Substitutions in a nanobody against a spore coat protein U domain

The target was a spore coat protein U domain-containing protein from Sinimarinibacterium sp. CAU 1509.

Target sequence: MACTVLSTSAFSATVTDNLVVNATVVNSCSVTGDTLNFGNVDALTGTTVDVTATISVTCTLGTTYNVQLDQGTYGASVTTRKMQKAASTELLSYHLYTSVLNTTEWGVTNGVDTVAGTGLGIAATPHLVYGSIPAGQEVPAGSYSDTVTITVAY

Starting nanobody, numbered sequentially: QVQLVESGGGLVQPGGSLRLSCAASGFTISDYVMGWYRQAPGKQRELVARFLSGLEAYYADSVKGRFTISGDNAKNTVYLQMNSLKPEDTAVYYCNAREVPLRPNVPAEHYWGQGTQVTVSS

The predicted pose of the binder on its target:
């Protein structure tokens, strides 16, 4: 009398399908500009005054961009920037350059007089602004200022 | 004590060449923006050439292709090679050094030599 135990193989029946998950990551940039302060300037008998300030750009990883500086409030062009004396119409000439050699006026034309960069994600990229006040200007003493608009084109 | 001493000026015929030297002491030229300026009688001092070690040099349009700025770090000396000289190049030539790196909102120090005369005449 033989009792045969039939082993049943356990079949794991499975069905599958796909959940498609989509997202679009967009390019995004932000910018912070420092105050550029020349300090005390002897515009008539002093030497050229050269200072720097920082523009910090944060863009999504791999986003290419250009940093543009307009001519300011009182200049007629990016090569003729002026600061205006407080409570006055007196103007003091100054320059903003893209590099330490003070040779290219920082302007608004990508590929010509702007500063290019590529986003690092959460890490900001510093860009130095090289400010210069030429010597030998006949202007009255006082506080001079201008406002320059920073644009990050991406 | 910072000092810049120019030499190599003189009288030369049109089409001739001169090499100006600027011996620097009290700082290392590779750490500074070095430049040559010139001033003709009755005119404002104007930039001729400027360079910083590791960067492409700048030249004023009036001298581009004729003048070459260079440095010798071992001698702490900056040169201006002036070729194809014209009467318009007649001026006192000044060496300049400007600080690098620039801290935000801190004016860069400038140092000047006493100048060397270059006269281009037939």
């Amino acid at each position: 009398m033989a009792c045969t135990v039939l082993s049943t193989s356990a079949f794991s029946a499975t069905v599958t399908d796909n959940l498609v998950v989509n997202a679009t990551v967009v390019n995004s940039c932000s910018v912070t500009g420092d105050t550029l302060n020349f300090g005390n300037v002897d515009a008539l008998t002093g030497t050229t005054v050269d200072v720097t300030a920082t523009i910090s750009v944060t863009c999504t990883l791999g986003t290419t961009y250009n940093v543009q500086l307009d001519q300011g409030t009182y200049g007629a062009s990016v090569t003729t920037r002026k600061m205006q004396k407080a409570a006055s119409t007196e103007l003091l000439s100054y320059h903003l350059y893209t590099s330490v050699l003070n040779t290219t006026e920082w302007g608004v034309t990508n590929g010509v007089d702007t500063v290019a960069g590529t986003g690092l994600g959460i890490a900001a990229t510093p860009h130095l602004v090289y400010g210069s006040i030429p010597a030998g200007q006949e202007v009255p003493a006082g506080s001079y200022s201008d406002t320059v608009t920073i644009t990050v084109a991406y | 004590q910072v000092q810049l001493v120019e030499s190599g000026g003189g009288l030369v015929q049109p089409g001739g060449s001169l090499r100006l030297s600027c011996a620097a002491s009290g700082f290392t030229i590779s750490d500074y923006v070095m430049g040559w300026y010139r001033q003709a009688p009755g005119k404002q001092r104007e930039l001729v050439a400027r360079f910083l070690s590791g960067l492409e040099a700048y030249y004023a349009d009036s001298v581009k292709g004729r003048f070459t700025i260079s440095g010798d770090n071992a001698k702490n000396t900056v040169y201006l090679q002036m070729n194809s000289l014209k009467p318009e190049d007649t001026a006192v030539y000044y060496c300049n050094a400007r600080e690098v790196p620039l801290r935000p909102n801190v004016p860069a120090e400038h140092y000047w030599g006493q100048g060397t005369q270059v006269t281009v005449s037939s």

All structures and binding effects described here were predicted by computation, not measured experimentally.

1. The first candidate changed arginine 98 to leucine and proline 104 to serine, both in CDR3. Arg98 had rested against target Asp50 and hydrogen-bonded to the target's Val100 backbone; Pro104 grazed target Thr52 and Thr54. The pair was predicted to impair binding severely, leaving no reliable pose. Leucine lacks arginine's charge and hydrogen-bond donors, a plausible cause, though serine may have contributed.

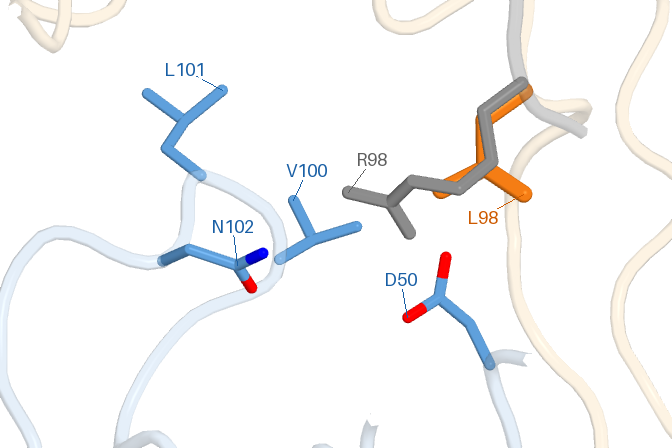
Arginine 98 to leucine near target Asp50 and Val100, with the old side chain gray, the new one orange and target residues blue. These views use one predicted model apiece and draw its polar contacts as dashes; the text counts only contacts that most of the models share.

2. Leucine 52 to methionine and glutamate 56 to tryptophan, in CDR2, accompanied proline 107 to isoleucine in CDR3. Both CDR2 residues had brushed target Leu101, Leu52 also Val100, while Pro107 lay against target Val51. The modelled interface deteriorated sharply. Without a dependable complex, the cause could not be localized.

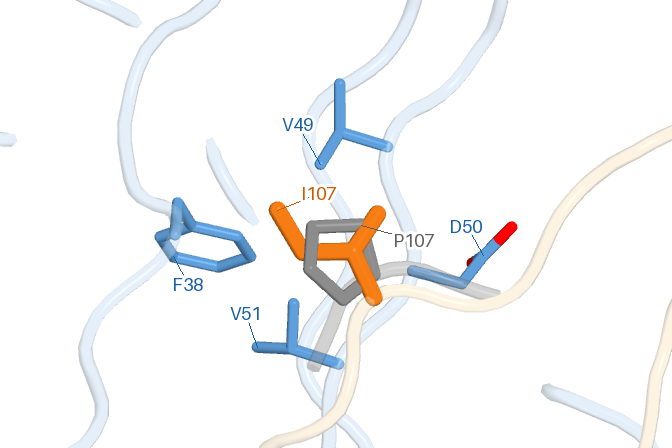
Proline 107 to isoleucine, overlaid on the earlier pose, beside target Val49 and Val51.

3. Proline 104 to lysine and proline 107 to serine replaced the residues bordering target Thr52 and Val51, respectively. This candidate was far inferior by the score, its placement uncertain. Removing both prolines may have loosened CDR3.

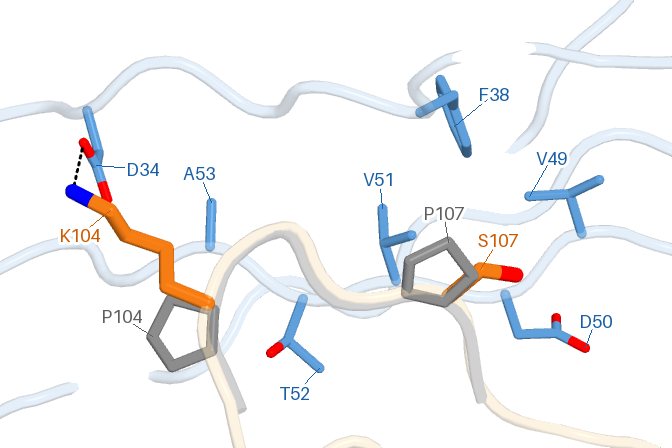
Proline 104 to lysine and proline 107 to serine near target Val51, Thr52 and Ala53.

4. Leucine 102 to isoleucine altered a CDR3 residue with no persistent target contact. Predicted binding was essentially unchanged, and the starting design remained the running best. Isoleucine likewise made no lasting contact.

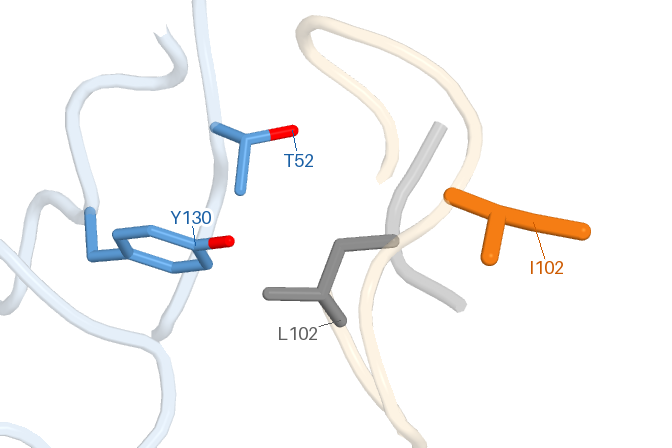
Leucine 102 to isoleucine, with target Thr52 and Tyr130.

5. Next came tyrosine 58 to histidine, in CDR2, and proline 104 to leucine. Tyr58 had leaned on target Thr103, and Pro104 only skimmed target Thr52 and Thr54. The modelled interface improved, making this the running best. His58 kept the Thr103 contact, Leu104 settled against target Thr52 and Ala53, and binder Val33 gained contact with target Leu101. Leucine's longer nonpolar side chain probably covered the target strand better, although neither substitution was tested alone.

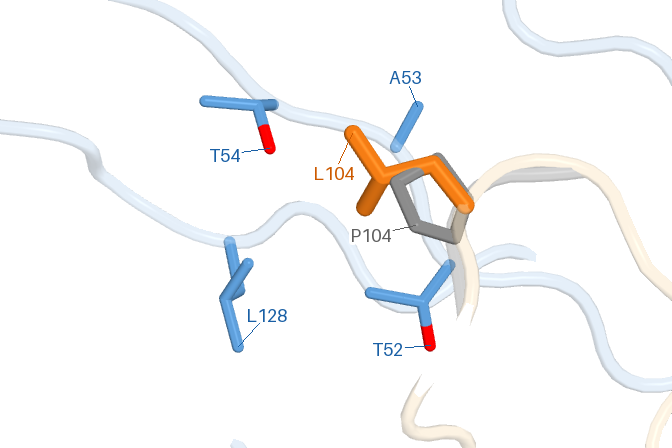
Proline 104 to leucine beside target Thr52, Ala53 and Thr54.

6. Leucine 52 to tyrosine was paired with the reversion leucine 104 to proline. Leu52 had grazed target Val100 and Leu101, while Leu104 covered target Thr52 and Ala53. The candidate was inferior by the score. Tyr52 met target Val100, binder Val33 switched from target Leu101 to Val100, and Pro104 again made only glancing contact. Lost packing at either site could explain the decline.

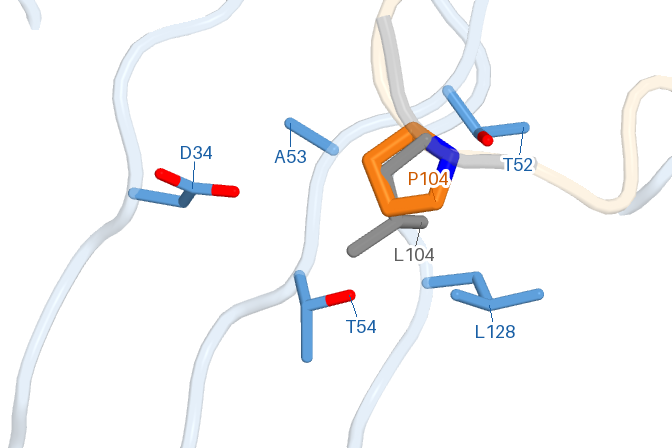
Leucine 104 to proline beside target Thr52, Ala53 and Thr54.

7. Proline 107 to lysine came with alanine 108 to leucine. Pro107 had contacted target Val49 and Val51; Ala108 lay against target Asp50, their backbones hydrogen-bonded. The modelled interface was about as good as before, and neither substitution was kept. Lys107 retained Val49 and bonded to the target's Asn40 backbone, Leu108 preserved alanine's contacts, and binder Pro101 reached target Tyr130. Losses perhaps offset this: binder Asn105 left target Leu36, and binder His110 lost its bond to the target's Thr48 backbone.

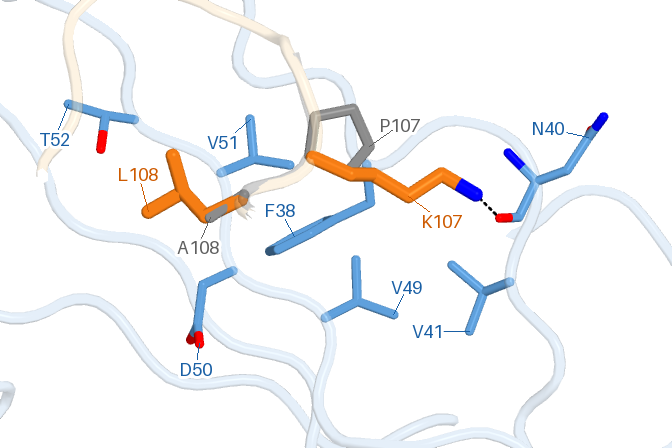
Proline 107 to lysine and alanine 108 to leucine near target Asn40, Val49 and Asp50.

8. This candidate combined arginine 50 to tyrosine, leucine 104 to glutamate and valine 106 to threonine. Arg50, in CDR2, had packed against target Leu101 and bonded to its backbone; Leu104 covered target Thr52 and Ala53; Val106 brushed target Asp50 and Val51. Binding was predicted to suffer greatly, and no trustworthy pose emerged. Losing arginine's bond or putting charge into a nonpolar contact could each have been responsible.

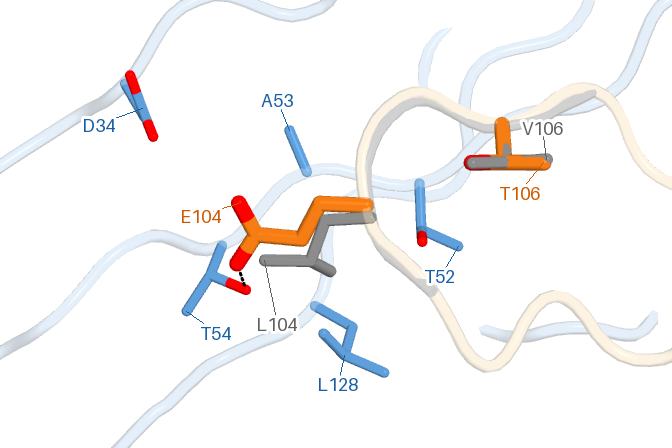
Leucine 104 to glutamate and valine 106 to threonine near target Asp34, Thr52 and Ala53.

9. Valine 33 to phenylalanine enlarged a CDR1 residue resting on target Leu101. On its own, this substitution made the modelled interface deteriorate drastically, with no credible placement. The ring was probably too bulky for the space beside that target loop.

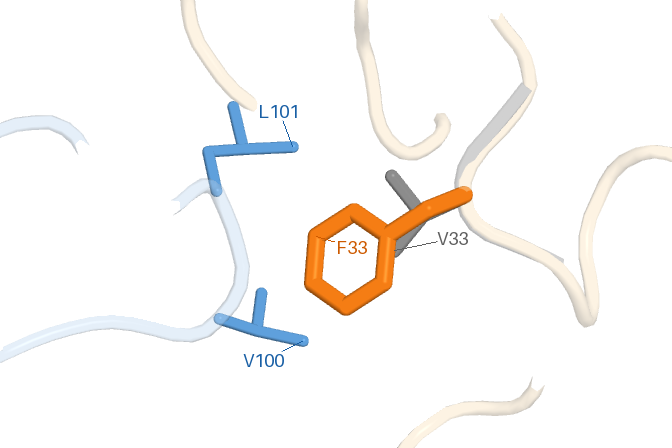
Valine 33 to phenylalanine, overlaid on the earlier pose, beside target Val100 and Leu101.

10. Phenylalanine 51 to leucine, arginine 103 to isoleucine and asparagine 105 to methionine came together. Phe51 had skimmed target Leu101, and Arg103 lacked a stable contact. Asn105 lay against target Leu36 and Asn37, bonded to the target backbone at Thr35 and Asn37, and paired its own backbone with target Thr52. The result was far inferior by the score, without a convincing complex. Methionine cannot reproduce asparagine's amide bonds, making it the likeliest culprit.

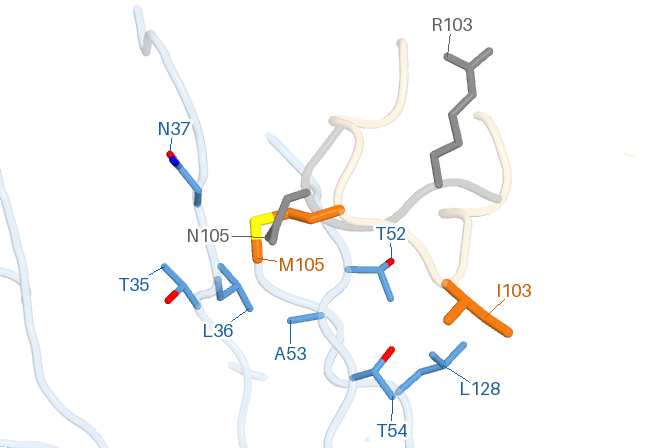
Asparagine 105 to methionine and arginine 103 to isoleucine near target Thr35, Asn37 and Thr52.

11. Arginine 50 to lysine was combined with histidine 110 to proline. Arg50 had gripped target Leu101; His110, in CDR3, touched target Thr47 and hydrogen-bonded to target Asp50 and the Thr48 backbone. These substitutions were predicted to impair binding heavily, and the pose became unreliable. Proline cannot donate hydrogen bonds, and lysine, although still positive, may not have matched arginine's reach.

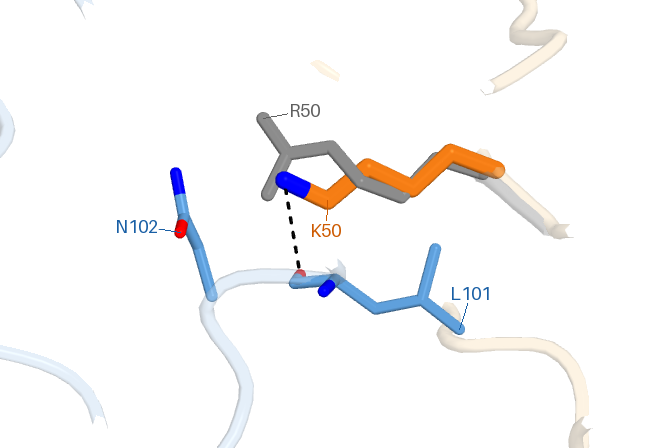
Arginine 50 to lysine beside target Leu101 and Asn102.

12. The substitutions here were leucine 52 to arginine, valine 100 to proline and asparagine 105 to aspartate. Leu52 and binder Val100 had adjoined the target's Val100, while Asn105 bonded to target Thr35, Asn37 and Thr52. The modelled interface deteriorated badly, leaving the binder's position unresolved. Aspartate, like methionine, lacks a side-chain donor for backbone carbonyls, though the other substitutions could also account for this.

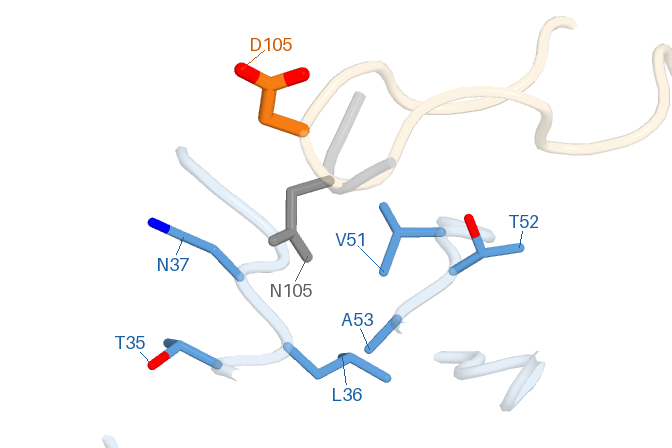
Asparagine 105 to aspartate near target Thr35, Asn37 and Thr52.

13. Phenylalanine 51 to leucine returned, now with proline 101 to phenylalanine. Phe51 had brushed target Leu101, and Pro101, in CDR3, sat against target Thr52. The candidate was inferior by the score. Leu51 kept its light contact, but Phe101 only grazed Thr52, and binder His110 lost its bond to target Thr48. Proline's compact ring may have held CDR3 in a better shape.

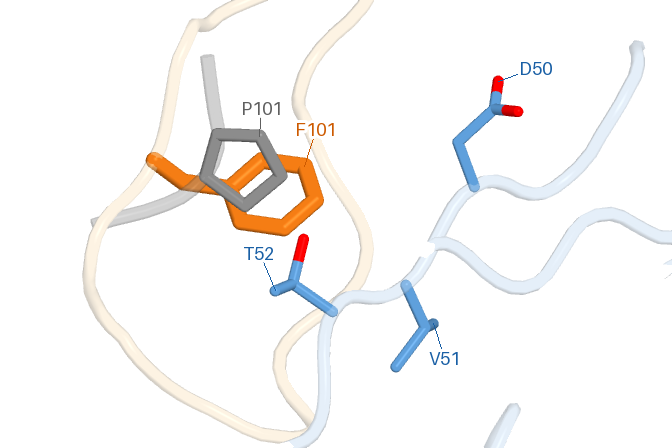
Proline 101 to phenylalanine beside target Asp50, Val51 and Thr52.

14. Histidine 58 to aspartate and proline 107 to valine replaced residues touching target Thr103 and the target's Val49 and Val51, respectively. They were predicted to impair binding. Both new residues kept the same partners, so the contacts did not explain the loss.

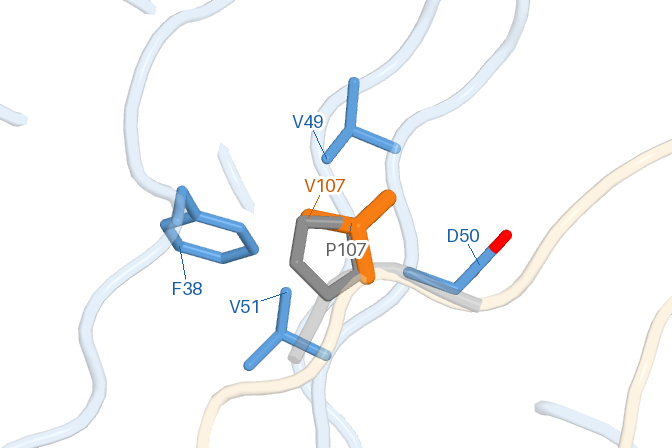
Proline 107 to valine beside target Val49 and Val51.

15. Proline 107 to glutamine was tried alone at the position facing target Val49 and Val51. The modelled interface improved, and this became the running best. Gln107 retained Val49 and hydrogen-bonded to the target backbone at Phe38 and Asn40, although binder Asn105 lost contact with target Leu36. A long amide, which can both donate and accept hydrogen bonds, apparently suited this exposed backbone.

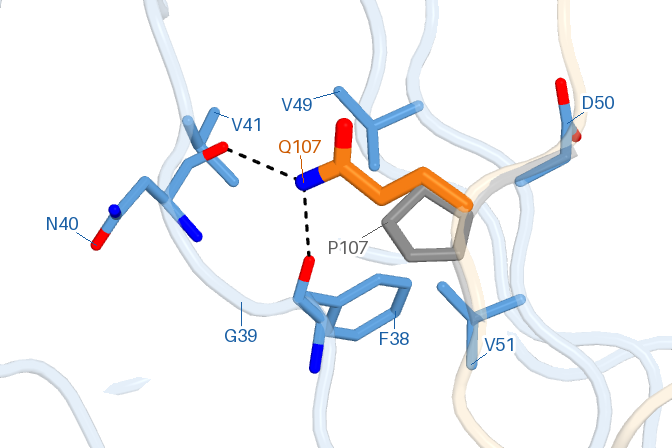
Proline 107 to glutamine near target Phe38, Asn40 and Val49.

16. Serine 30 to glycine in CDR1, serine 53 to glutamate in CDR2 and leucine 102 to isoleucine involved no residue in sustained contact with the target. The candidate was superior by the score, and all three were kept. None gained a lasting contact, so the benefit was unexplained. Ile102 had been neutral earlier, hinting at an indirect effect of the other two.

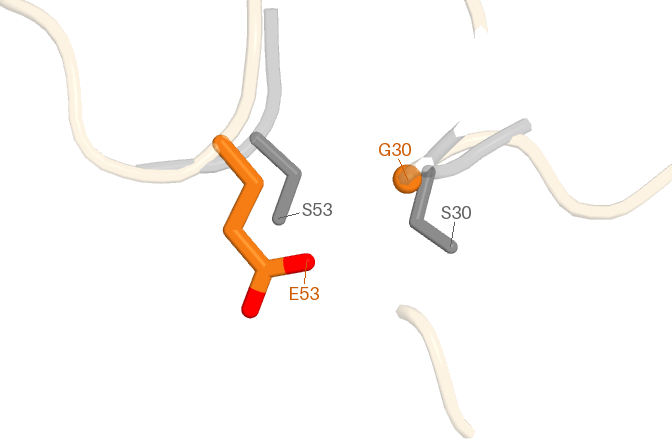
Serine 30 to glycine and serine 53 to glutamate, with no target residue close enough to draw.

Candidate 16 was the best overall, far superior to the start by the score, with a confidently predicted interface. It carried Gly30, Glu53, His58, Ile102, Leu104 and Gln107.

Final sequence: QVQLVESGGGLVQPGGSLRLSCAASGFTIGDYVMGWYRQAPGKQRELVARFLEGLEAHYADSVKGRFTISGDNAKNTVYLQMNSLKPEDTAVYYCNAREVPIRLNVQAEHYWGQGTQVTVSS

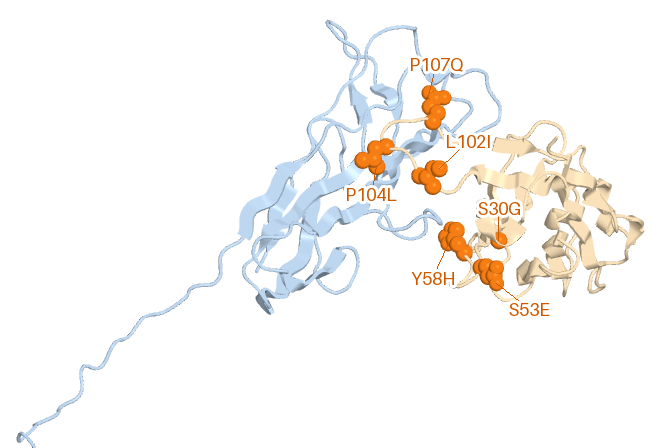
The final complex, with the target pale blue, the binder pale orange and substituted side chains as orange spheres.

The predictions favored a CDR3 running along target residues 47 to 54. Its backbone paired with target Asp50 and Thr52 through binder Ala108 and Asn105. Amide side chains suited the neighboring target backbone: Asn105 at target Thr35 and Asn37, and Gln107 at target Phe38 and Asn40. Compact Pro101 met target Thr52 and Tyr130, nonpolar Leu104 covered target Thr52 to Thr54, and Arg98 and His110 attended the target's acidic Asp50.

At the target's loop from Val100 to Thr103, the predictions favored small, nonpolar Val33 alongside Leu55 against target Leu101, Arg50 and Arg98 bonding to the loop's backbone, and His58 against target Thr103. The clearest thing to avoid was aromatic bulk at binder position 33. Replacing Arg50, Arg98, Asn105 or His110 also always accompanied a large predicted loss, though only in combination with other substitutions, so their individual importance remained an inference.